Reading a minibinder interface on Pediococcus dUTPase

The surface this binder covers on dUTPase from Pediococcus is mostly helical, with a short stretch of loop, and it mixes nonpolar, polar and charged side chains. The binder is a 69-residue minibinder that meets it with helices 3 and 4 and the loop between them. Every structure and every change in binding here is computed, not measured.

The target sequence: MKKLLNIPKMLQSSIQLDRSIAAEKELTLNWPERIKNTLLSLDVELSEVANTSEWFKVWKEHKGKNDEGKTVRETLLVEYVDAIDFFLLFASQKQWVENVDLTSEQFKKLETSDSKLNLTDTYLAIKSMLFSSSVSNRPDNFRHAWHLYLKLGMVGFGFSPAEIEEAFYQKNKINYQRQENNY

The starting binder: MSTYERVEDAPPELKADVVIRWLANVRAAAKETGGGDPDALARLQRLIDRLLGLLSDDQVVEVVAFQLQ

The predicted pose of the binder on its target:
């Protein structure tokens, strides 16, 4: 049986990390400012996915960056999961946690796509829906951005749910370690 | 085939086409009247955001791609 993403557990990990950082650093941003900062962080991480994958550089024969000691695929996976953390945190801050759920049917639909995904159209729809969700306060538009981001990874980049979840927790562990050592 | 006026009344596979046709008509009307009433544009944006909520994820991609033309 193929494993699905444990979104509730991943959500708790993102919330716990954010609370730990805020408490340790004694951050004093008011709530609206914290939400805007999360949205900006998410926007930046989405852009880093495109920059790392380089799919938009139509002139480039060998696409994709690779960090020292990592493959192109491994480097992209790390950037990909960074945005997941901020998606889940943003949903929590907006009180839209019901909109991060995926039914078994929705996961199956993502796994069984039979056409090549248009990466650029999907990416631009993700950004459009993300910002419209905040501007118009519409959780359905956020759900579209979130679902399309998962589809970008699983169908567009070919990451399995197991790969995504493992990379997410490894990154979360590293962020806790960096906070303890660098602050 | 008659034109569906409401997205929720259209068959699932045609919902994106209804939204795109509506958006094309709004663009044409705005050109004829000189467009630019800020209140009308705000109401239009809210309606578009609501209509997108009625679509599937793949249909949203299709509509947004049209909007960026």
């Amino acid at each position: 049986m193929k494993k699905l993403l444990n979104i509730p557990k991943m959500l708790q990990s993102s919330i716990q990390l954010d609370r730990s950082i805020a408490a340790e650093k004694e951050l004093t941003l008011n709530w609206p400012e914290r939400i805007k900062n999360t949205l900006l962080s998410l926007d930046v991480e989405l852009s880093e996915v495109a920059n790392t994958s380089e799919w938009f550089k139509v002139w480039k024969e060998h696409k994709g960056k690779n960090d020292e000691g990592k493959t192109v695929r491994e480097t992209l996976l790390v950037e990909y999961v960074d945005a997941i953390d901020f998606f889940l945190l943003f949903a929590s801050q907006k009180q839209w946690v019901e909109n991060v759920d995926l039914t078994s049917e929705q996961f199956k639909k993502l796994e069984t796509s039979d056409s090549k995904l248009n990466l650029t159209d999907t990416y631009l729809a993700i950004k459009s829906m993300l910002f419209s969700s905040s501007v118009s306060n519409r959780p359905d538009n956020f759900r579209h951005a979130w679902h399309l981001y998962l589809k970008l990874g699983m169908v567009g980049f070919g990451f399995s749910p197991a790969e995504i979840e493992e990379a997410f927790y490894q990154k979360n562990k590293i962020n806790y370690q960096r906070q303890e050592n660098n602050y | 085939m008659s034109t569906y006026e409401r997205v929720e009344d259209a068959p699932p596979e045609l919902k994106a086409d209804v939204v795109i046709r509506w958006l094309a008509n709004v663009r044409a009307a705005a050109k004829e009247t000189g467009g630019g009433d800020p209140d009308a544009l705000a109401r239009l944006q809210r309606l578009i955001d609501r209509l997108l909520g009625l679509l599937s994820d793949d249909q949203v991609v299709e509509v947004v791609a049209f909007q960026l033309q």

Each candidate edits the current lead, the best binder so far, beginning with this one.

If S to Q at position 56 and A to H at position 65 are the only differences, does binding stay the same? Yes, it is predicted to stay about the same. Loop residue 56 only grazes target H144 either way. On helix 4, H65 packs against target D121 and hydrogen bonds to it, where alanine hardly reached, yet this brings no evident benefit. Neither edit is kept.

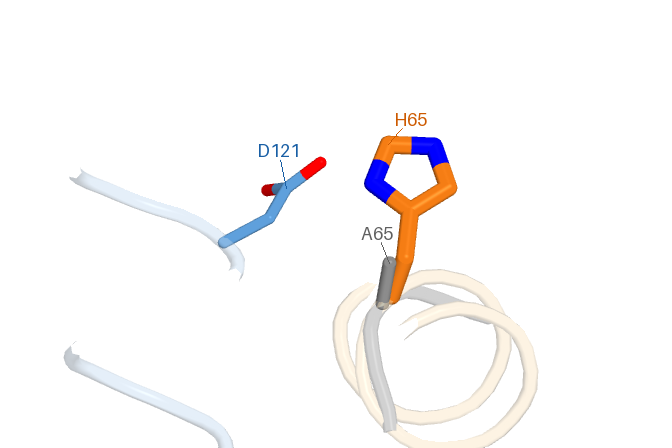
A to H at position 65 beside target D121, with the old side chain gray, the new one orange and target residues blue. In every panel, a dashed line is a polar contact in that particular model; the text goes by what most predictions agree on, which may be fewer bonds.

Up, down or flat: where does L to Y at position 52 send binding? Up, in the prediction. This helix 3 residue still rests on target M129 and keeps its backbone hydrogen bond to target H144, but now also reaches target N141. A larger ring with a polar tip probably suits this mixed patch. This candidate becomes the current lead.

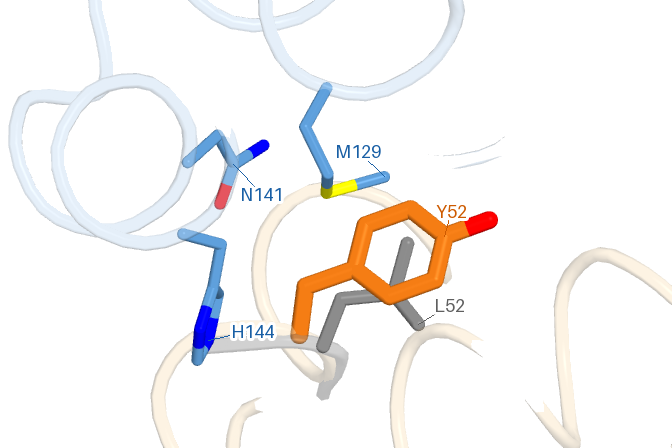
L to Y at position 52, with target M129, N141 and H144.

True or false: R to D at position 50 with V to F at position 60 makes a weaker binder? True, it is predicted to be far weaker. In the current lead, R50 lies against target R138 and V60 against target M129 and H144. The candidate cannot be placed reliably, so crowding by phenylalanine is only a guess.

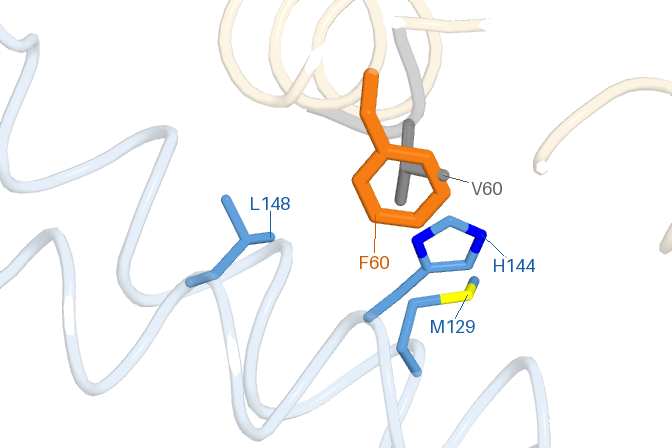
V to F at position 60, with target M129, H144 and L148.

Might L to H at position 68 weaken the binder? Not weaker, just about equivalent in the model. Both side chains lean on target L124 from the end of helix 4, and binder A65 now settles against target D121. The current lead keeps its leucine.

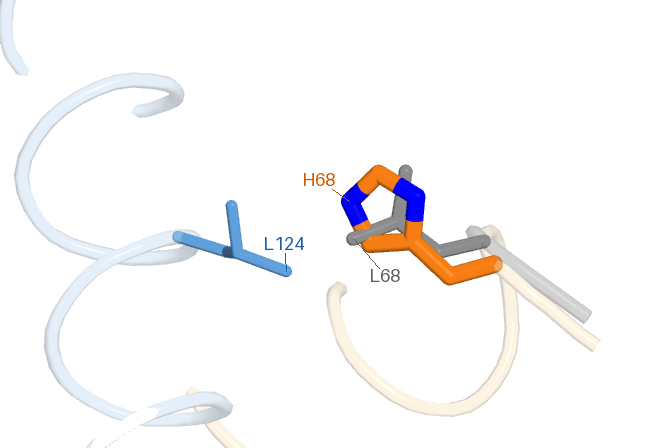
L to H at position 68, with target L124.

Is binding worse or better with L to A at position 44 and I to L at position 48? Better, as computed. Neither helix 3 position holds a steady target contact before or after, but binder D49 gains a hydrogen bond to target S132. The pair may adjust how the helix sits. Both edits carry forward.

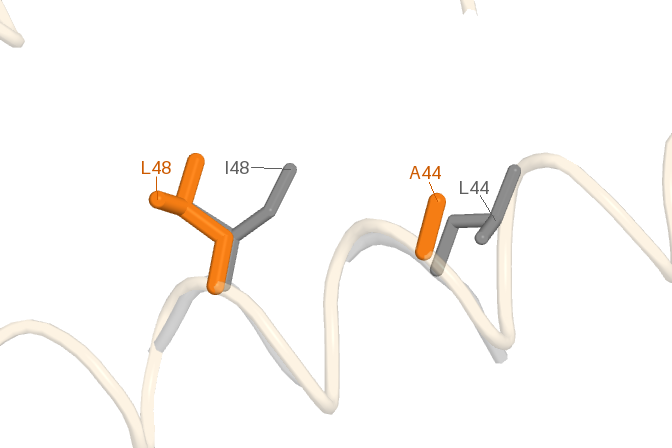
L to A at position 44 and I to L at position 48 in the binder.

Do D to S at position 49, D to P at position 58 and A to S at position 65 enhance binding? No, they sharply reduce predicted binding, and no dependable complex emerges. The current lead's D49 hydrogen bonds to target S132 and S136, D58 forms a salt bridge with target K151, and A65 skims target D121. Losing two carboxylates could matter, as could putting proline in helix 4.

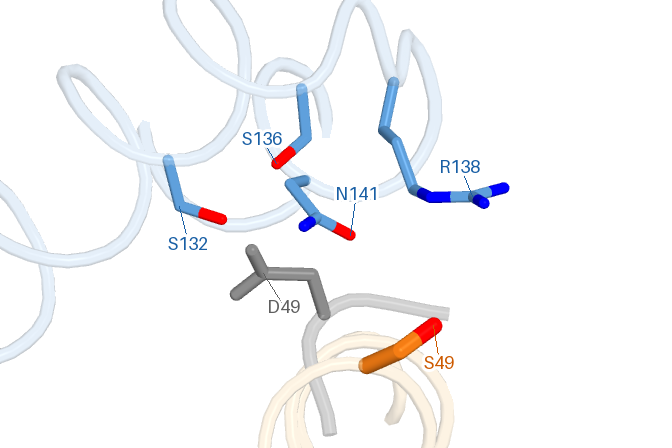
D to S at position 49, overlaid on the current lead's pose, with target S132, S136, R138 and N141.

With R to Y at position 50, L to H at position 55 and L to W at position 68, would binding hold steady? No, it is expected to fall steeply. The three positions keep their respective contacts with target R138, H144 and L124. However, binder D49 loses its hydrogen bond to target S132, which may explain part of the drop.

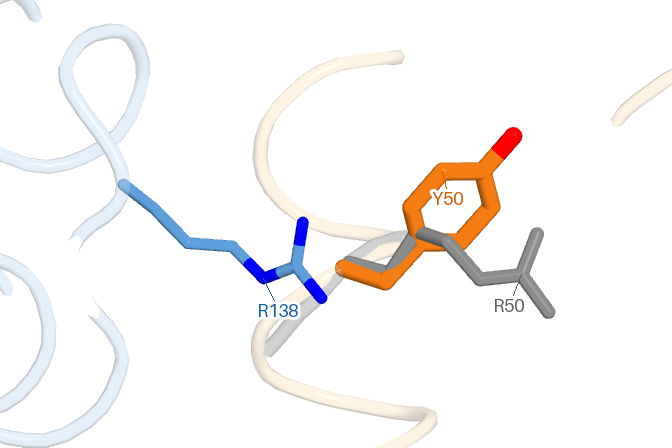
R to Y at position 50, with target R138.

Does binding go up, go down or stay flat with L to N at position 55 and V to W at position 64? Far down, by prediction, with no trustworthy placement. In the current lead, L55 bonds to target H144 through its backbone, and V64 fits against the small target residues A125 and S128. Tryptophan may be too bulky there, though the loop edit could also contribute.

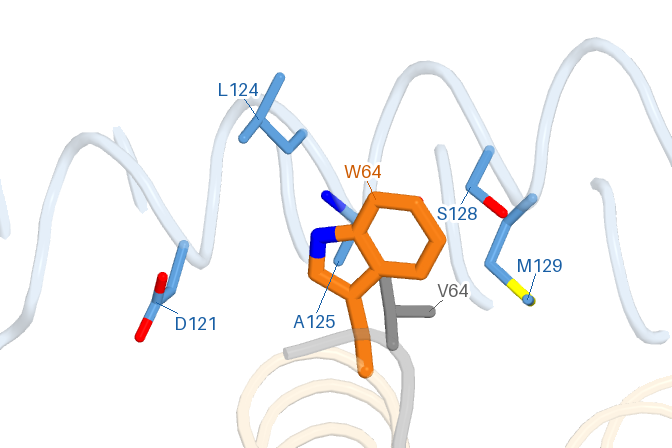
V to W at position 64, with target D121, L124, A125, S128 and M129.

Is it true that Y to H at position 52, G to E at position 53 and D to A at position 57 weaken binding? True, modelled binding is much weaker, and the new contacts are uncertain. Alanine cannot supply D57's side-chain hydrogen bonds to target H144 and H147. The tyrosine on target M129 and N141 also goes, while glutamate adds bulk where glycine just brushed target D140, N141 and R143.

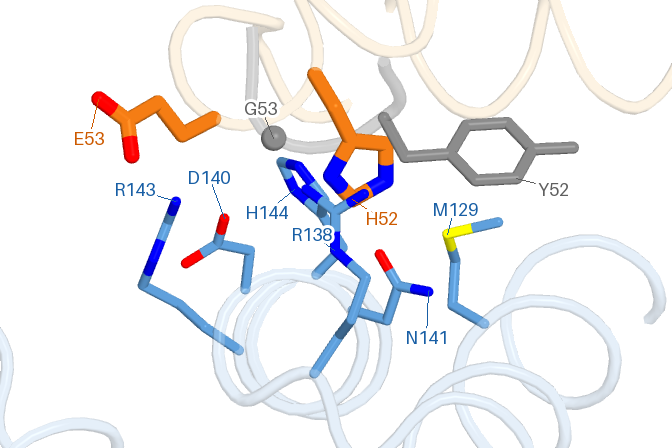
Y to H at position 52 and G to E at position 53, with target M129, D140, N141, R143 and H144.

Could M to R at position 1, S to T at position 2 and L to H at position 68 make a weaker binder? Not weaker; it is predicted to be stronger, in fact. Positions 1 and 2 have no lasting target contact in either form, and residue 68 stays on target L124, so the contacts do not explain the gain. All three edits join the current lead.

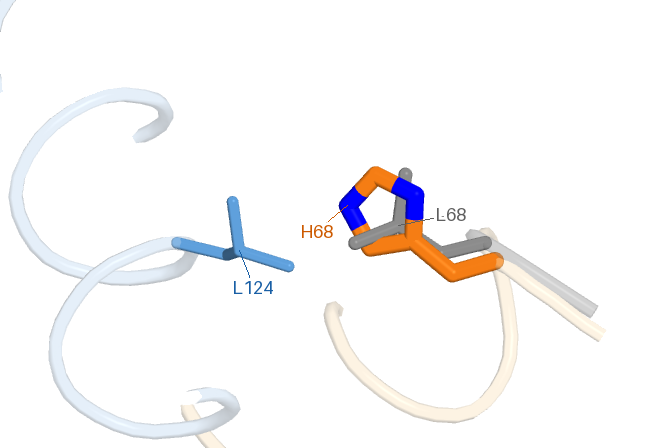
L to H at position 68, with target L124.

Do R to D at position 50 and D to M at position 57 leave binding better or worse? Much worse, as modelled. D50 replaces a like-charge pairing with a salt bridge to target R138, which looks helpful. M57 packs against target L110, H147 and L148 but gives up the hydrogen bonds to target H144 and H147. That loss plausibly outweighs the new contacts, although neither edit is tested alone.

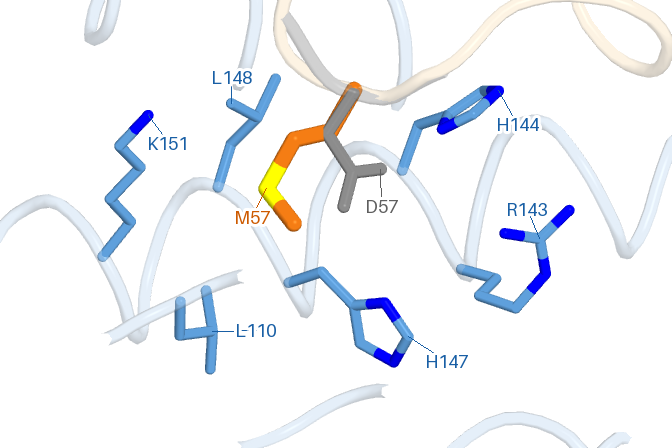
D to M at position 57, with target L110, H144, H147 and L148.

Is binding enhanced by Y to F at position 52, L to I at position 55 and D to L at position 58? No, the computation has it greatly reduced, without a reliable pose. The first two edits are chemically modest, at positions whose backbones bond to target H144. Leucine cannot reproduce D58's salt bridge to target K151, making it a reasonable but unproven suspect.

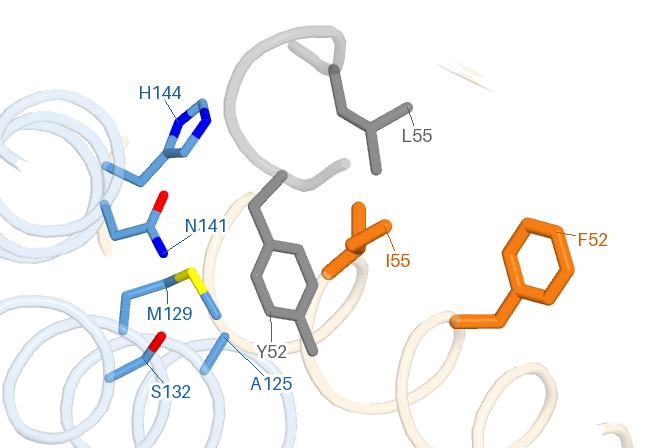
Y to F at position 52 and L to I at position 55, overlaid on the current lead's pose, with target M129, N141 and H144.

If only Y to Q at position 52 and V to Y at position 61 are introduced, is binding unchanged? No, predicted binding drops heavily. Q52 keeps target M129 and H144 but loses N141. Y61 retains target D121 and T122 while losing valine's contacts with A125 and L148, and binder D57 also parts from target L148. The large ring seems to fit poorly where valine nestled.

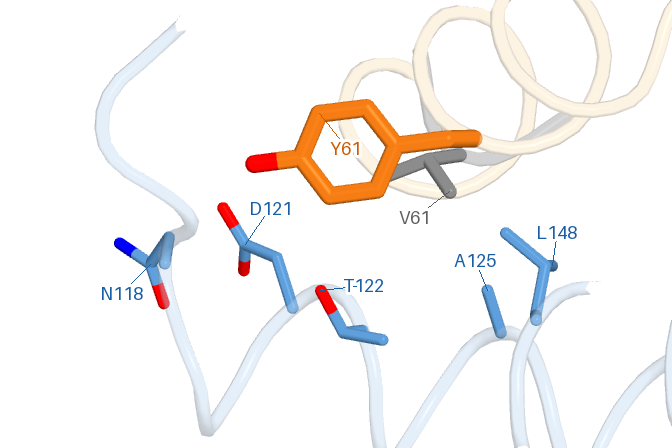
V to Y at position 61, with target D121, T122, A125 and L148.

Up, down or flat for Y to L at position 52, S to H at position 56 and D to H at position 57? Far down in the model, which finds no convincing arrangement. Position 52 reverts to the less favored leucine, and position 57 loses the carboxylate that engages target H144 and H147. Both probably matter, while S56 has little contact to lose.

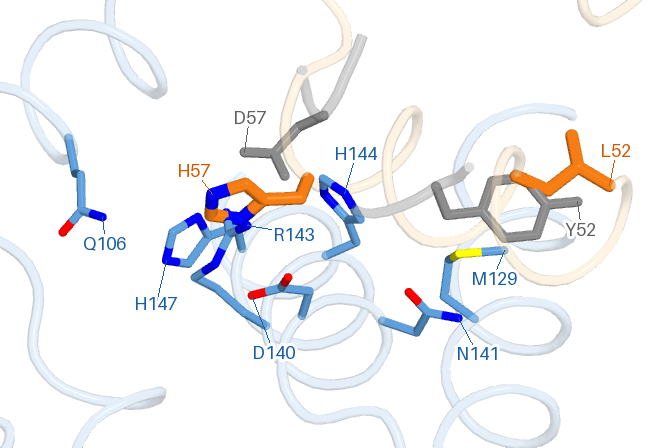
D to H at position 57 and Y to L at position 52, overlaid on the current lead's pose, with target M129, N141, H144 and H147.

True or false: R to K at position 50 weakens binding? False; predicted binding barely shifts. Lysine keeps a long, positive side chain lying along target R138. The close approach of like charges disappears without clear benefit, so arginine stays.

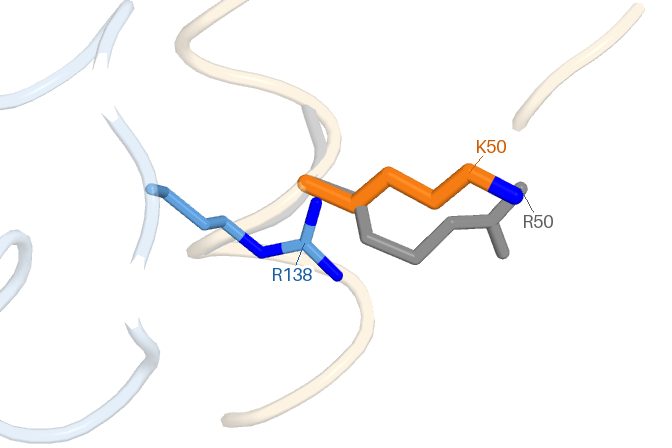
R to K at position 50, with target R138.

Would you expect a weaker binder from D to S at position 49, R to L at position 50 and L to F at position 55? Yes, it is computed to be far weaker. Positions 50 and 55 keep their contacts with target R138 and H144. The shorter S49 still bonds to target S136 and N141, but loses the bond to S132 and the packing on S136, a likely part of the cost.

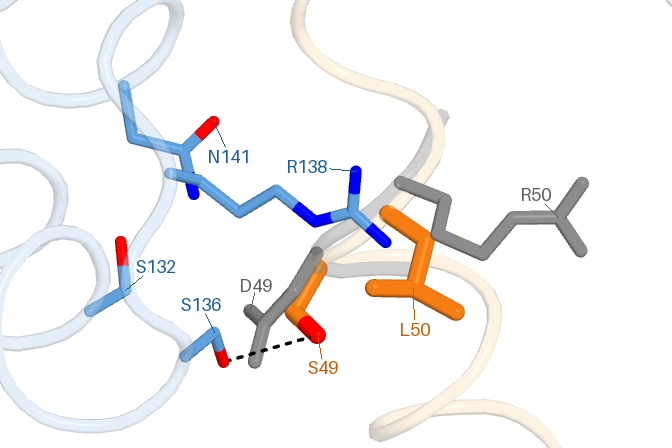
D to S at position 49 and R to L at position 50, with target S132, S136, R138 and N141.

Does D to Q at position 49 with V to L at position 64 enhance binding? No, it reduces predicted binding. L64 adds target M129 to its contacts with A125 and S128, but Q49 bonds only to target N141, abandoning both target serines. The extra packing apparently fails to compensate.

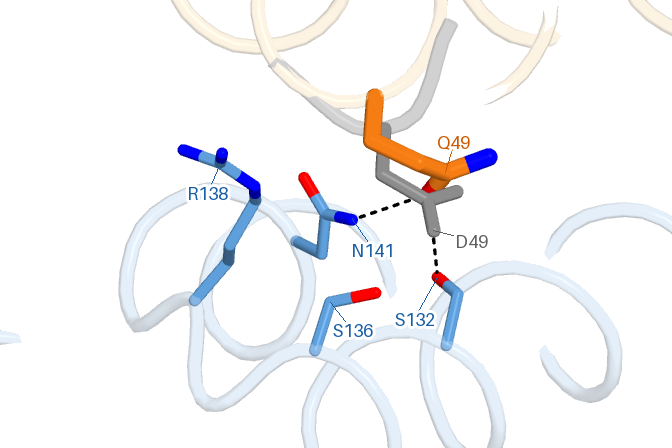
D to Q at position 49, with target S132, S136, R138 and N141.

The best design overall carries R1, T2, A44, L48, Y52 and H68, and is predicted to bind far better than the start.

Its sequence: RTTYERVEDAPPELKADVVIRWLANVRAAAKETGGGDPDALARAQRLLDRLYGLLSDDQVVEVVAFQHQ

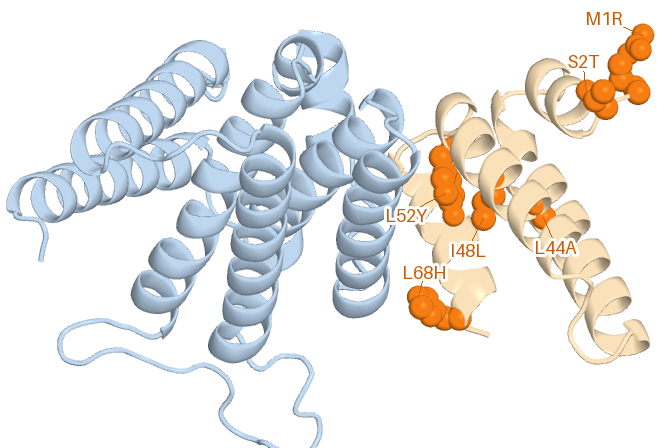
The final complex, with the target pale blue, the binder pale orange and side chains that differ from the start as orange spheres.

The predictions favor tyrosine at binder position 52, spanning target M129 and N141; this is the only gain traced to a single edit. They also favor three binder aspartates: D49 for target S132 and S136, D57 for target H144 and H147, and D58 for target K151. Compact valines at binder positions 60, 61 and 64 suit the surface around target A125, M129 and L148. The evidence for the aspartates and valines comes from combined edits, so their individual importance is inferred.

Binder position 50 accepts arginine or lysine, position 68 accepts leucine or histidine, and A44 with L48 appears to help indirectly. The predictions argue against replacing the aspartates or putting aromatic rings in place of the valines, and leucine remains the safer choice at position 55, whose backbone bonds to target H144.